The starting design is an 89-residue minibinder that lies against a lasso peptide biosynthesis PqqD family chaperone from Paenibacillus rhizovicinus.

Target: MSAERFHVKDRIVRSNELLASDMNGEKVLMSVKNGKYYNLGTIGGRIWELIERPASMERIVETLLEEFSVDESACLAQVTAFMTHLHRESLVQRFDVDSE

Starting binder: SSSEEEVLEEIRKLIANFPPEAQEKALKFVEGFFEFREIIEENGGEENAEFRVFEFPTEELDEEEREVLIEIFKLVAKKLGYEVFEKNN

Predicted structure:
């Protein structure tokens, strides 16, 4: 079983030890630990803001549909793929039910 | 650009006492920052969820040198008019 897959009701929280900056409306993260810069873009930057506190994939999608002109049928899949990338880079972690 | 040259000069002063390998890694870190800015300017603030990654070398840096890279990031971002947000724990 892979810990890299997120389900719609999983809650997600940011990892520690990151710097972030808004650059021309796009969110950029910097991790000295990973030796990488990450450009999350505008919508990805908003997703990053939404997980300042633990948030579910479902809630994130609802918020994006309200705030952006994105295709509803594709939004969950795109957020899931985006979040999977963040998790693979150790930028987010699952907020387990046992921790709540 | 002239602001990039000013930033580079200030950075060279910050790292002057580091070993040559650490100085080179710090300068490549700064090159990555400017490359990121160029790509961001090309996007023009379009609404997107595009995920892009740039690597910079951090192997064999000690903790003090790593902390200086953090300060360099803040310095460069501030000079270019950007805000920096640190941890959110």

The binder's first strand, from Arg52 to Phe56, pairs with target Gly35 to Asn39, while its second strand meets target Ala20 through Phe85. Binder Phe29, Phe33, Phe36 and Phe73 gather around target Tyr37, and binder Phe51 reaches target Leu40, Phe82 and Leu86.

All structures and effects here are computed, not measured, and come from a prediction model's assessment of the interface. Each design is made from, and compared with, the best so far, called the template. Substituted residues are always the binder's.

## Design 1: position 43

With glutamate in place of Asn43, predicted affinity stays about the same. Neither side chain holds a steady target contact from this spot on the second helix, which may be why the charge is tolerated. The template is unchanged.

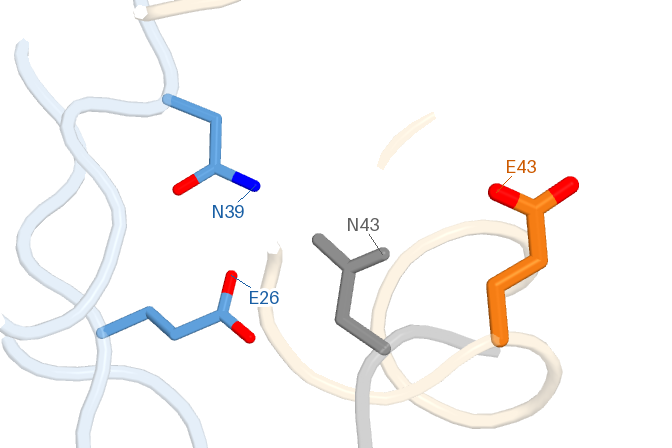
Glutamate in place of Asn43 near target Glu26 and Asn39, with the old side chain gray, the new one orange and the target's residues blue. Dashes in these pictures mark polar contacts in a single prediction; the discussion ignores those that don't recur across predictions.

## Design 2: positions 36, 47 and 82

Lysine in place of Phe36, methionine in place of Glu47 and phenylalanine in place of Tyr82 make, by the model's reckoning, a much weaker binder. The original residues touch target Val28, Tyr37 and Tyr38, target Ile43, and target Met23, respectively. The variant cannot be placed with confidence, so its contacts are unknown. A charge in the hydrophobic patch at 36 is one plausible cause. The template stays.

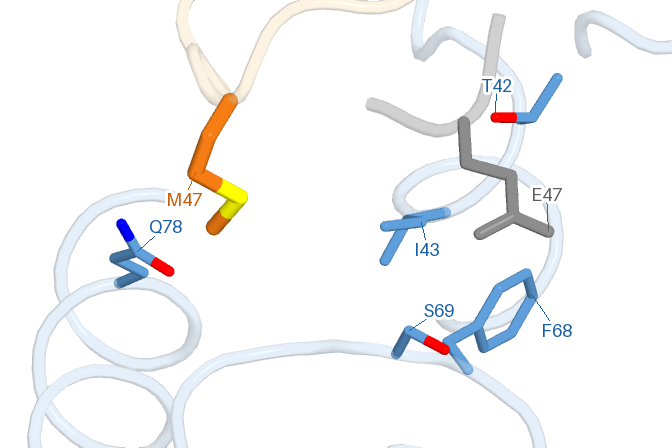
Methionine in place of Glu47, laid onto the earlier pose, near target Thr42, Ile43 and Phe68.

## Design 3: position 50

With glycine in place of Glu50, the binder is expected to outbind the template by a wide margin. Both residues only graze target Asn39 and Leu40, with glycine also brushing Gly41. Nearby, binder Asn48 gains a hydrogen bond to target Glu26, and binder Phe51 leaves target Tyr38. These changes hardly explain so large a gain, though the loop may do better without a negative charge here. This becomes the template.

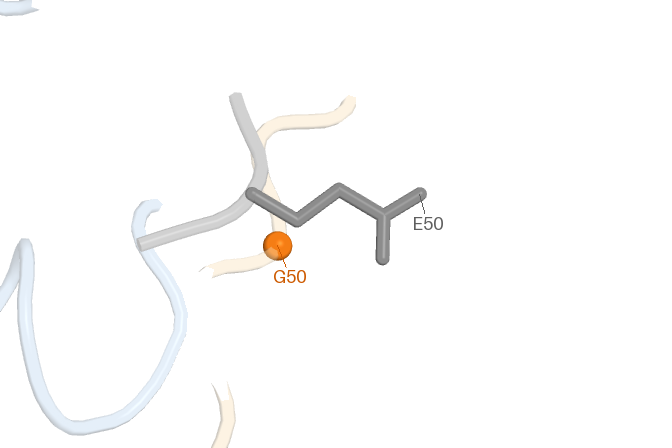
Glycine in place of Glu50, with no target residue close enough to draw.

## Design 4: positions 47 and 85

Serine in place of Glu47, with glutamate in place of Phe85, probably impairs binding severely, the model suggests. Serine gives up the loop's packing on target Ile43 and Phe68. Glutamate keeps the second strand's backbone bond and packing with target Ala20 but loses Asp22. Binder Ile40 also leaves target Glu26 and Asn39. The blame cannot be divided, and neither substitution is kept.

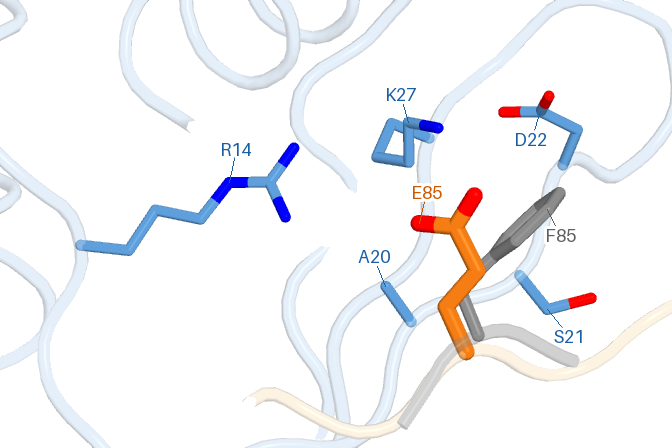
Glutamate in place of Phe85 near target Arg14, Ala20 and Asp22.

## Design 5: positions 44, 56 and 85

What threonine in place of Gly44, histidine in place of Phe56 and leucine in place of Phe85 produce is much weaker predicted binding. Phe56 lies against target Met30, Gly35, Lys36 and Tyr37, whereas the more polar histidine touches only Tyr37. Its backbone bond moves from Gly35 to Tyr37, suggesting that the strand pairing slips. Threonine loses a faint contact with target Asn24, and leucine holds target Ala20 while trading Asp22 for Lys27. All are dropped.

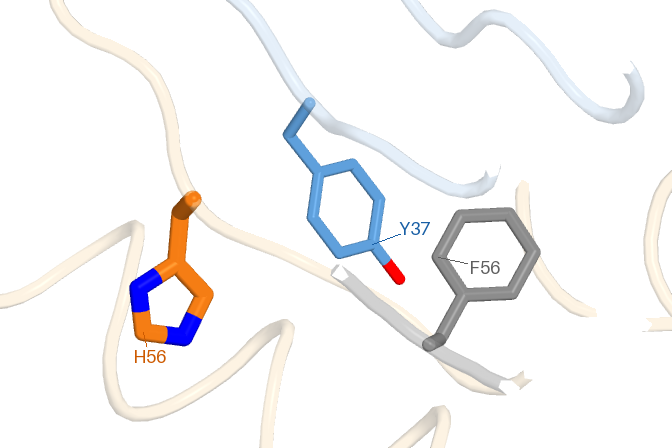
Histidine in place of Phe56 beside target Tyr37, with the old binder laid onto the new pose.

## Design 6: positions 85 and 86

With glutamate in place of Phe85 and valine in place of Glu86, predicted affinity falls sharply. Glutamate exchanges packing on target Ala20 and Asp22 for a salt bridge to Arg14, keeping its backbone bond. Valine rests on target Leu19, as Glu86 does. Although binder Asn43 loses a hydrogen bond to target Glu26, the contacts give no clear reason for such a drop. The template stands.

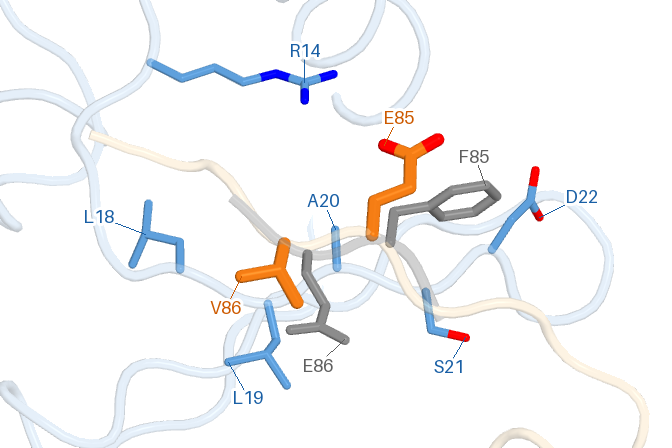
Glutamate in place of Phe85 and valine in place of Glu86, near target Arg14, Leu19 and Ala20.

## Design 7: positions 48 and 87

Valine in place of Asn48 and glutamate in place of Lys87 give a far weaker binder in the model. Asn48 ties its loop to target Glu26 and the backbone of Thr42 and Ile43, while valine only packs, on Ile43 and Gln78. At 87, a glancing contact becomes a salt bridge to target Arg14 and a backbone bond to Leu18. Those attractive additions do not rescue the pair, which is discarded.

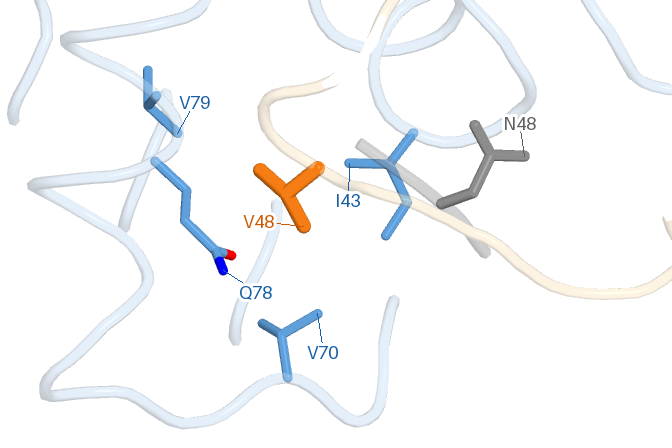
Valine in place of Asn48 near target Ile43 and Gln78, with the old binder laid onto the new pose.

## Design 8: positions 33, 56 and 87

Carrying tryptophan in place of Phe33, tyrosine in place of Phe56 and glutamine in place of Lys87, the binder is expected to fall far short of the template. The pose shifts. Tryptophan keeps target Met23 and Tyr37, and glutamine adds hydrogen bonds to target Arg14, Glu17 and Leu18. Tyrosine, like histidine before it, retains only target Tyr37 and moves its backbone bond there. This site may dislike polar rings, though neither is tested alone. Nothing is kept.

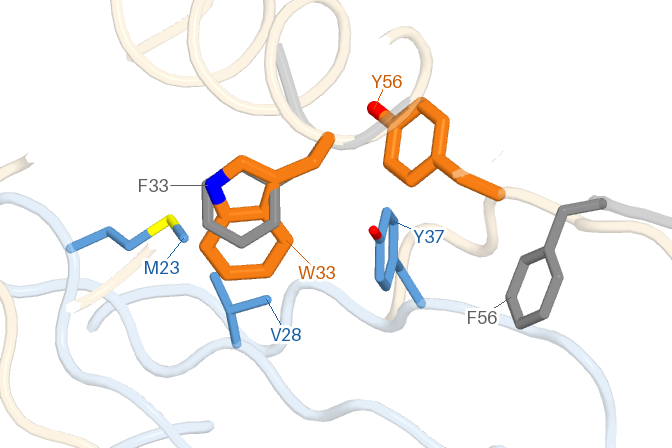
Tyrosine in place of Phe56 and tryptophan in place of Phe33 near target Met23, Val28 and Tyr37, with the old binder laid onto the new pose.

## Design 9: positions 46 and 86

Glutamine in place of Glu46, with alanine in place of Glu86, is predicted to impair binding greatly. Loop residue 46 merely swaps a light touch on target Thr42 for one on Glu26. Alanine scarcely reaches target Leu19, on which Glu86 packs. Valine keeps that packing and also appears in a poor design, so glutamate's length or charge may matter. The template remains.

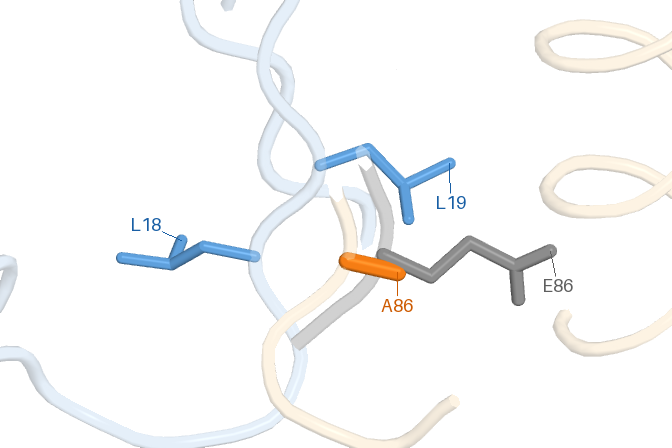
Alanine in place of Glu86 beside target Leu18 and Leu19.

## Design 10: positions 36, 48 and 83

Isoleucine in place of Phe36, proline in place of Asn48 and aspartate in place of Glu83 produce tighter predicted binding. Isoleucine keeps hydrophobic contact with target Val28 and Tyr37 but releases Tyr38 and Asn39. Proline surrenders the asparagine's hydrogen bonds, aspartate preserves the backbone bond to target Ser21, and binder Phe73 gains target Ala20. With contacts mostly lost, the benefit is hard to explain, though proline may stiffen the loop. All three enter the template.

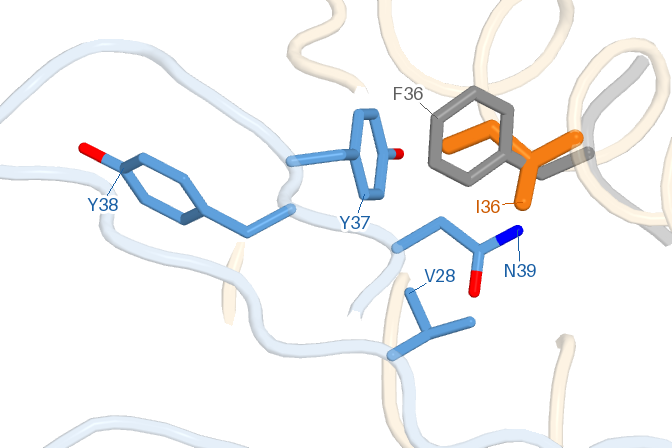
Isoleucine in place of Phe36 near target Val28, Tyr37, Tyr38 and Asn39.

## Design 11: position 37

With methionine in place of Arg37, predicted affinity drops steeply. From the second helix, methionine packs on target Met23, which arginine only skims. However, binder Phe73 and Phe85 both lose their packing on target Ala20, and Phe85 also leaves Asp22. The local hydrophobic gain may come at the cost of seating the neighbouring surface. Arginine stays.

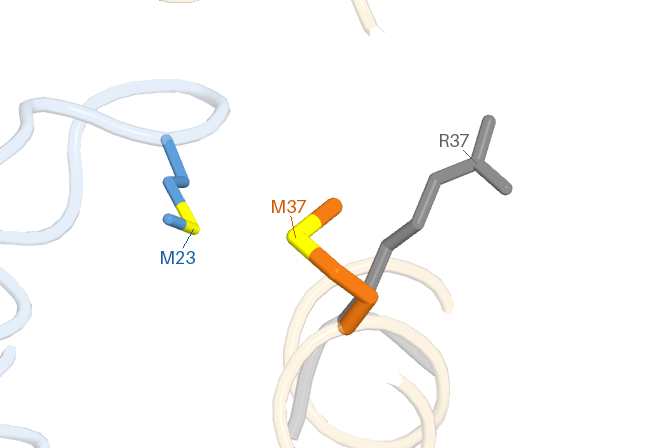
Methionine in place of Arg37 beside target Met23.

## Design 12: position 83

Lysine in place of Asp83 gives, by the model's reckoning, about as good a binder as the template. The hydrogen bond to target Ser21 uses this loop residue's backbone and survives with glutamate, aspartate or lysine, which probably explains the indifference to charge. Aspartate is retained.

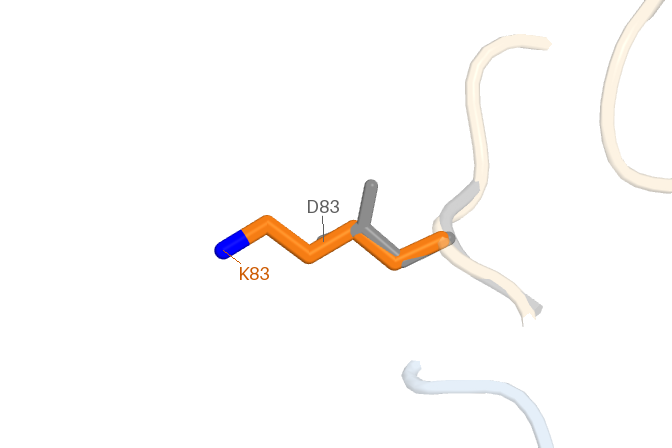
Lysine in place of Asp83, with no target residue close enough to draw.

## Design 13: position 89

With glutamine in place of Asn89, the binder is expected to track the template closely. Neither amide at the chain's end engages the target steadily, so the extra length seems to have little to act on. Asparagine stays.

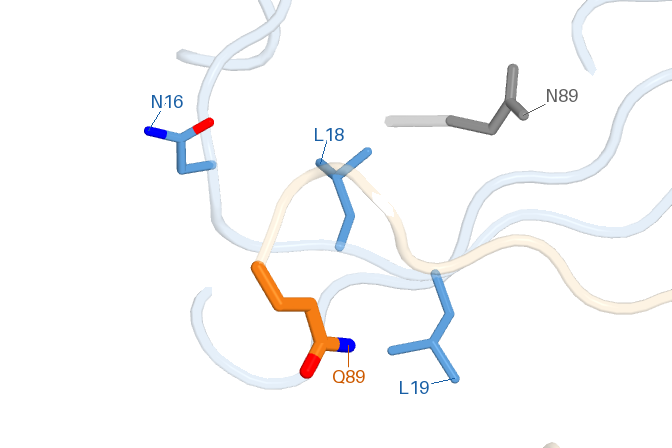
Glutamine in place of Asn89 near target Asn16, Leu18 and Leu19, with the old binder laid onto the new pose.

## Design 14: positions 50, 69 and 70

Lysine in place of Gly50, phenylalanine in place of Leu69 and tyrosine in place of Ile70 make little difference to modelled binding. On the third helix, residue 69 still just brushes target Met30 and Val32, while tyrosine adds Met30 to the packing on Leu19 and Val32. Lysine lightly touches target Glu26 and Asn39, among others. Its tolerance hints that shedding glutamate matters more at 50 than acquiring glycine, although the other substitutions could mask a cost. The template is unchanged.

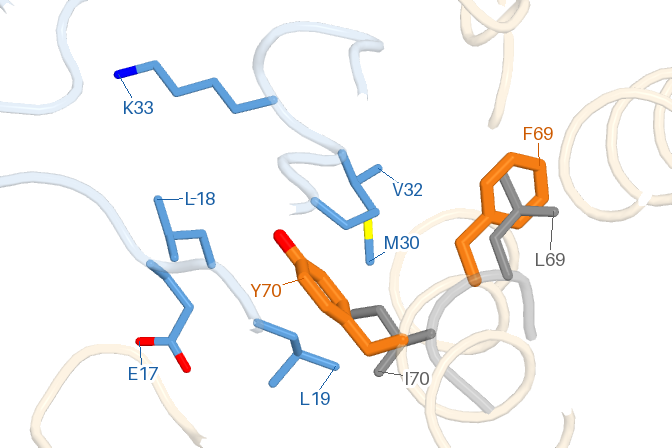
Tyrosine in place of Ile70 and phenylalanine in place of Leu69, near target Leu19, Met30 and Val32.

## Design 15: position 85

Glutamate in place of Phe85, now alone, leaves predicted binding essentially unaltered. The backbone bond to target Ala20 persists, and a salt bridge to Arg14 may offset the lost packing on Ala20 and Asp22. This turns suspicion toward its earlier partners, serine at 47 and valine at 86, though those belong to a different template. Phenylalanine is retained.

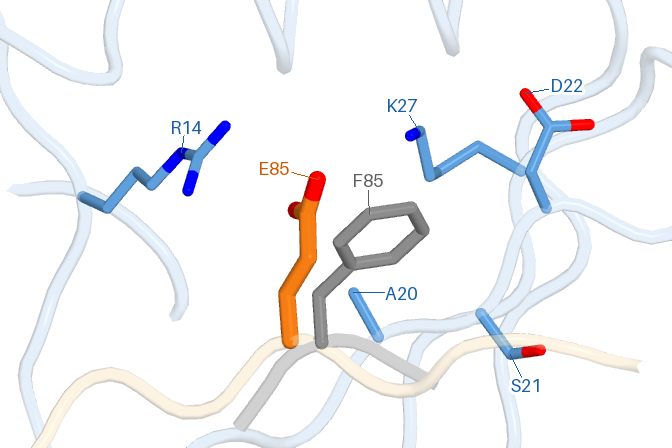
Glutamate in place of Phe85 near target Arg14, Ala20 and Asp22.

## Design 16: positions 29, 47 and 89

With tyrosine in place of Phe29, glutamine in place of Glu47 and tyrosine in place of Asn89, predicted affinity goes down heavily. Tyr29 preserves the contacts with target Met30 and Tyr37, residue 47 has no steady partner before or after, and Tyr89 grazes target Asn16 and Glu17. Binder Phe56 loses target Val32, and binder Phe85 loses packing on target Ala20. A hydroxyl at 29 may sit poorly in the hydrophobic cluster, but the contacts leave the cause open. None is kept.

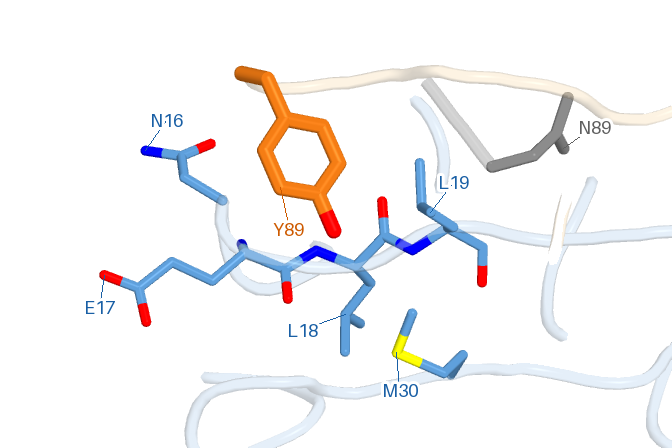
Tyrosine in place of Asn89 near target Asn16 and Glu17, with the old binder laid onto the new pose.

## Design 17: positions 49 and 87

Phenylalanine in place of Ala49 and serine in place of Lys87 make a stronger binder, according to the model. Alanine has no steady contact, whereas the ring settles among target Ile43, Ile47, Leu64, Gln78 and Val79, a largely hydrophobic site between helices. Flanking binder Pro48 and Gly50 gain backbone bonds, though binder Phe51 leaves target Phe82. Lys87 only skirts target Glu17, while serine bonds to the backbones of Ser15 and Leu18. Glutamate and glutamine at 87 also bond to Leu18 in poor designs, so the ring is the likelier contributor, but it is not isolated. Both are kept.

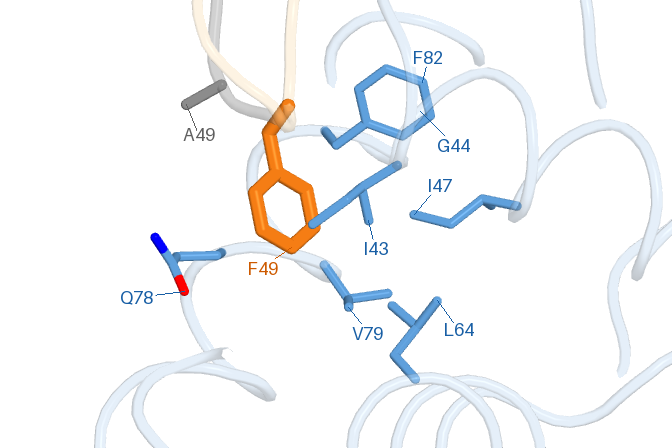
Phenylalanine in place of Ala49 among target Ile43, Ile47, Leu64, Gln78 and Val79, with the old binder laid onto the new pose.

## What the target favors

Design 17 is the best overall, with a confidently modelled interface and far stronger predicted binding than the start. It carries the substitutions Ile36, Pro48, Phe49, Gly50, Asp83 and Ser87.

Final binder: SSSEEEVLEEIRKLIANFPPEAQEKALKFVEGFFEIREIIEENGGEEPFGFRVFEFPTEELDEEEREVLIEIFKLVAKKLGYDVFESNN

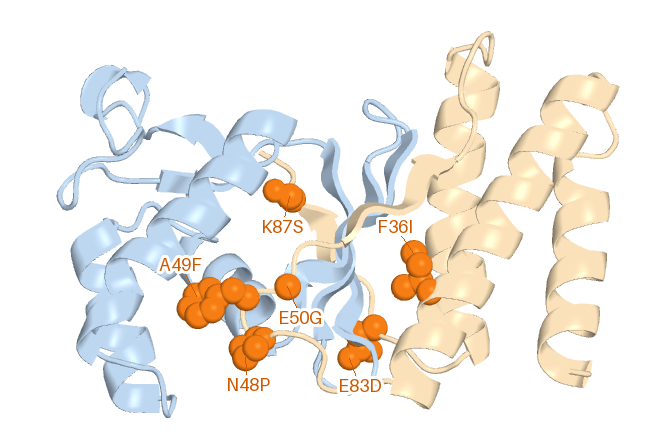
The final complex, with the target pale blue, the binder pale orange and side chains that differ from the start as orange spheres.

The predictions favor a binder that pairs with two target strands, through binder residues 52 to 56 along target Gly35 to Asn39, and through binder 85 and 87 at target Ala20 and Leu18. Between them, target Met30 and Tyr37 suit hydrophobic cover from binder Phe29, Phe33, Phe56 and Phe73, with isoleucine serving at 36. The binder's loop does best with Phe49 between the target's helices, Phe51 against target Leu40 and Leu86, and no glutamate at 50. Where the backbone does the bonding, as at binder 83 and 85, side chains have more freedom.

The predictions argue against methionine at binder position 37. Less certainly, because they only come in combinations, they disfavor polar rings at 29 and 56, lysine at 36, and replacing Glu47 or Glu86. An added contact or salt bridge appears to be worth little unless the surrounding interface stays seated.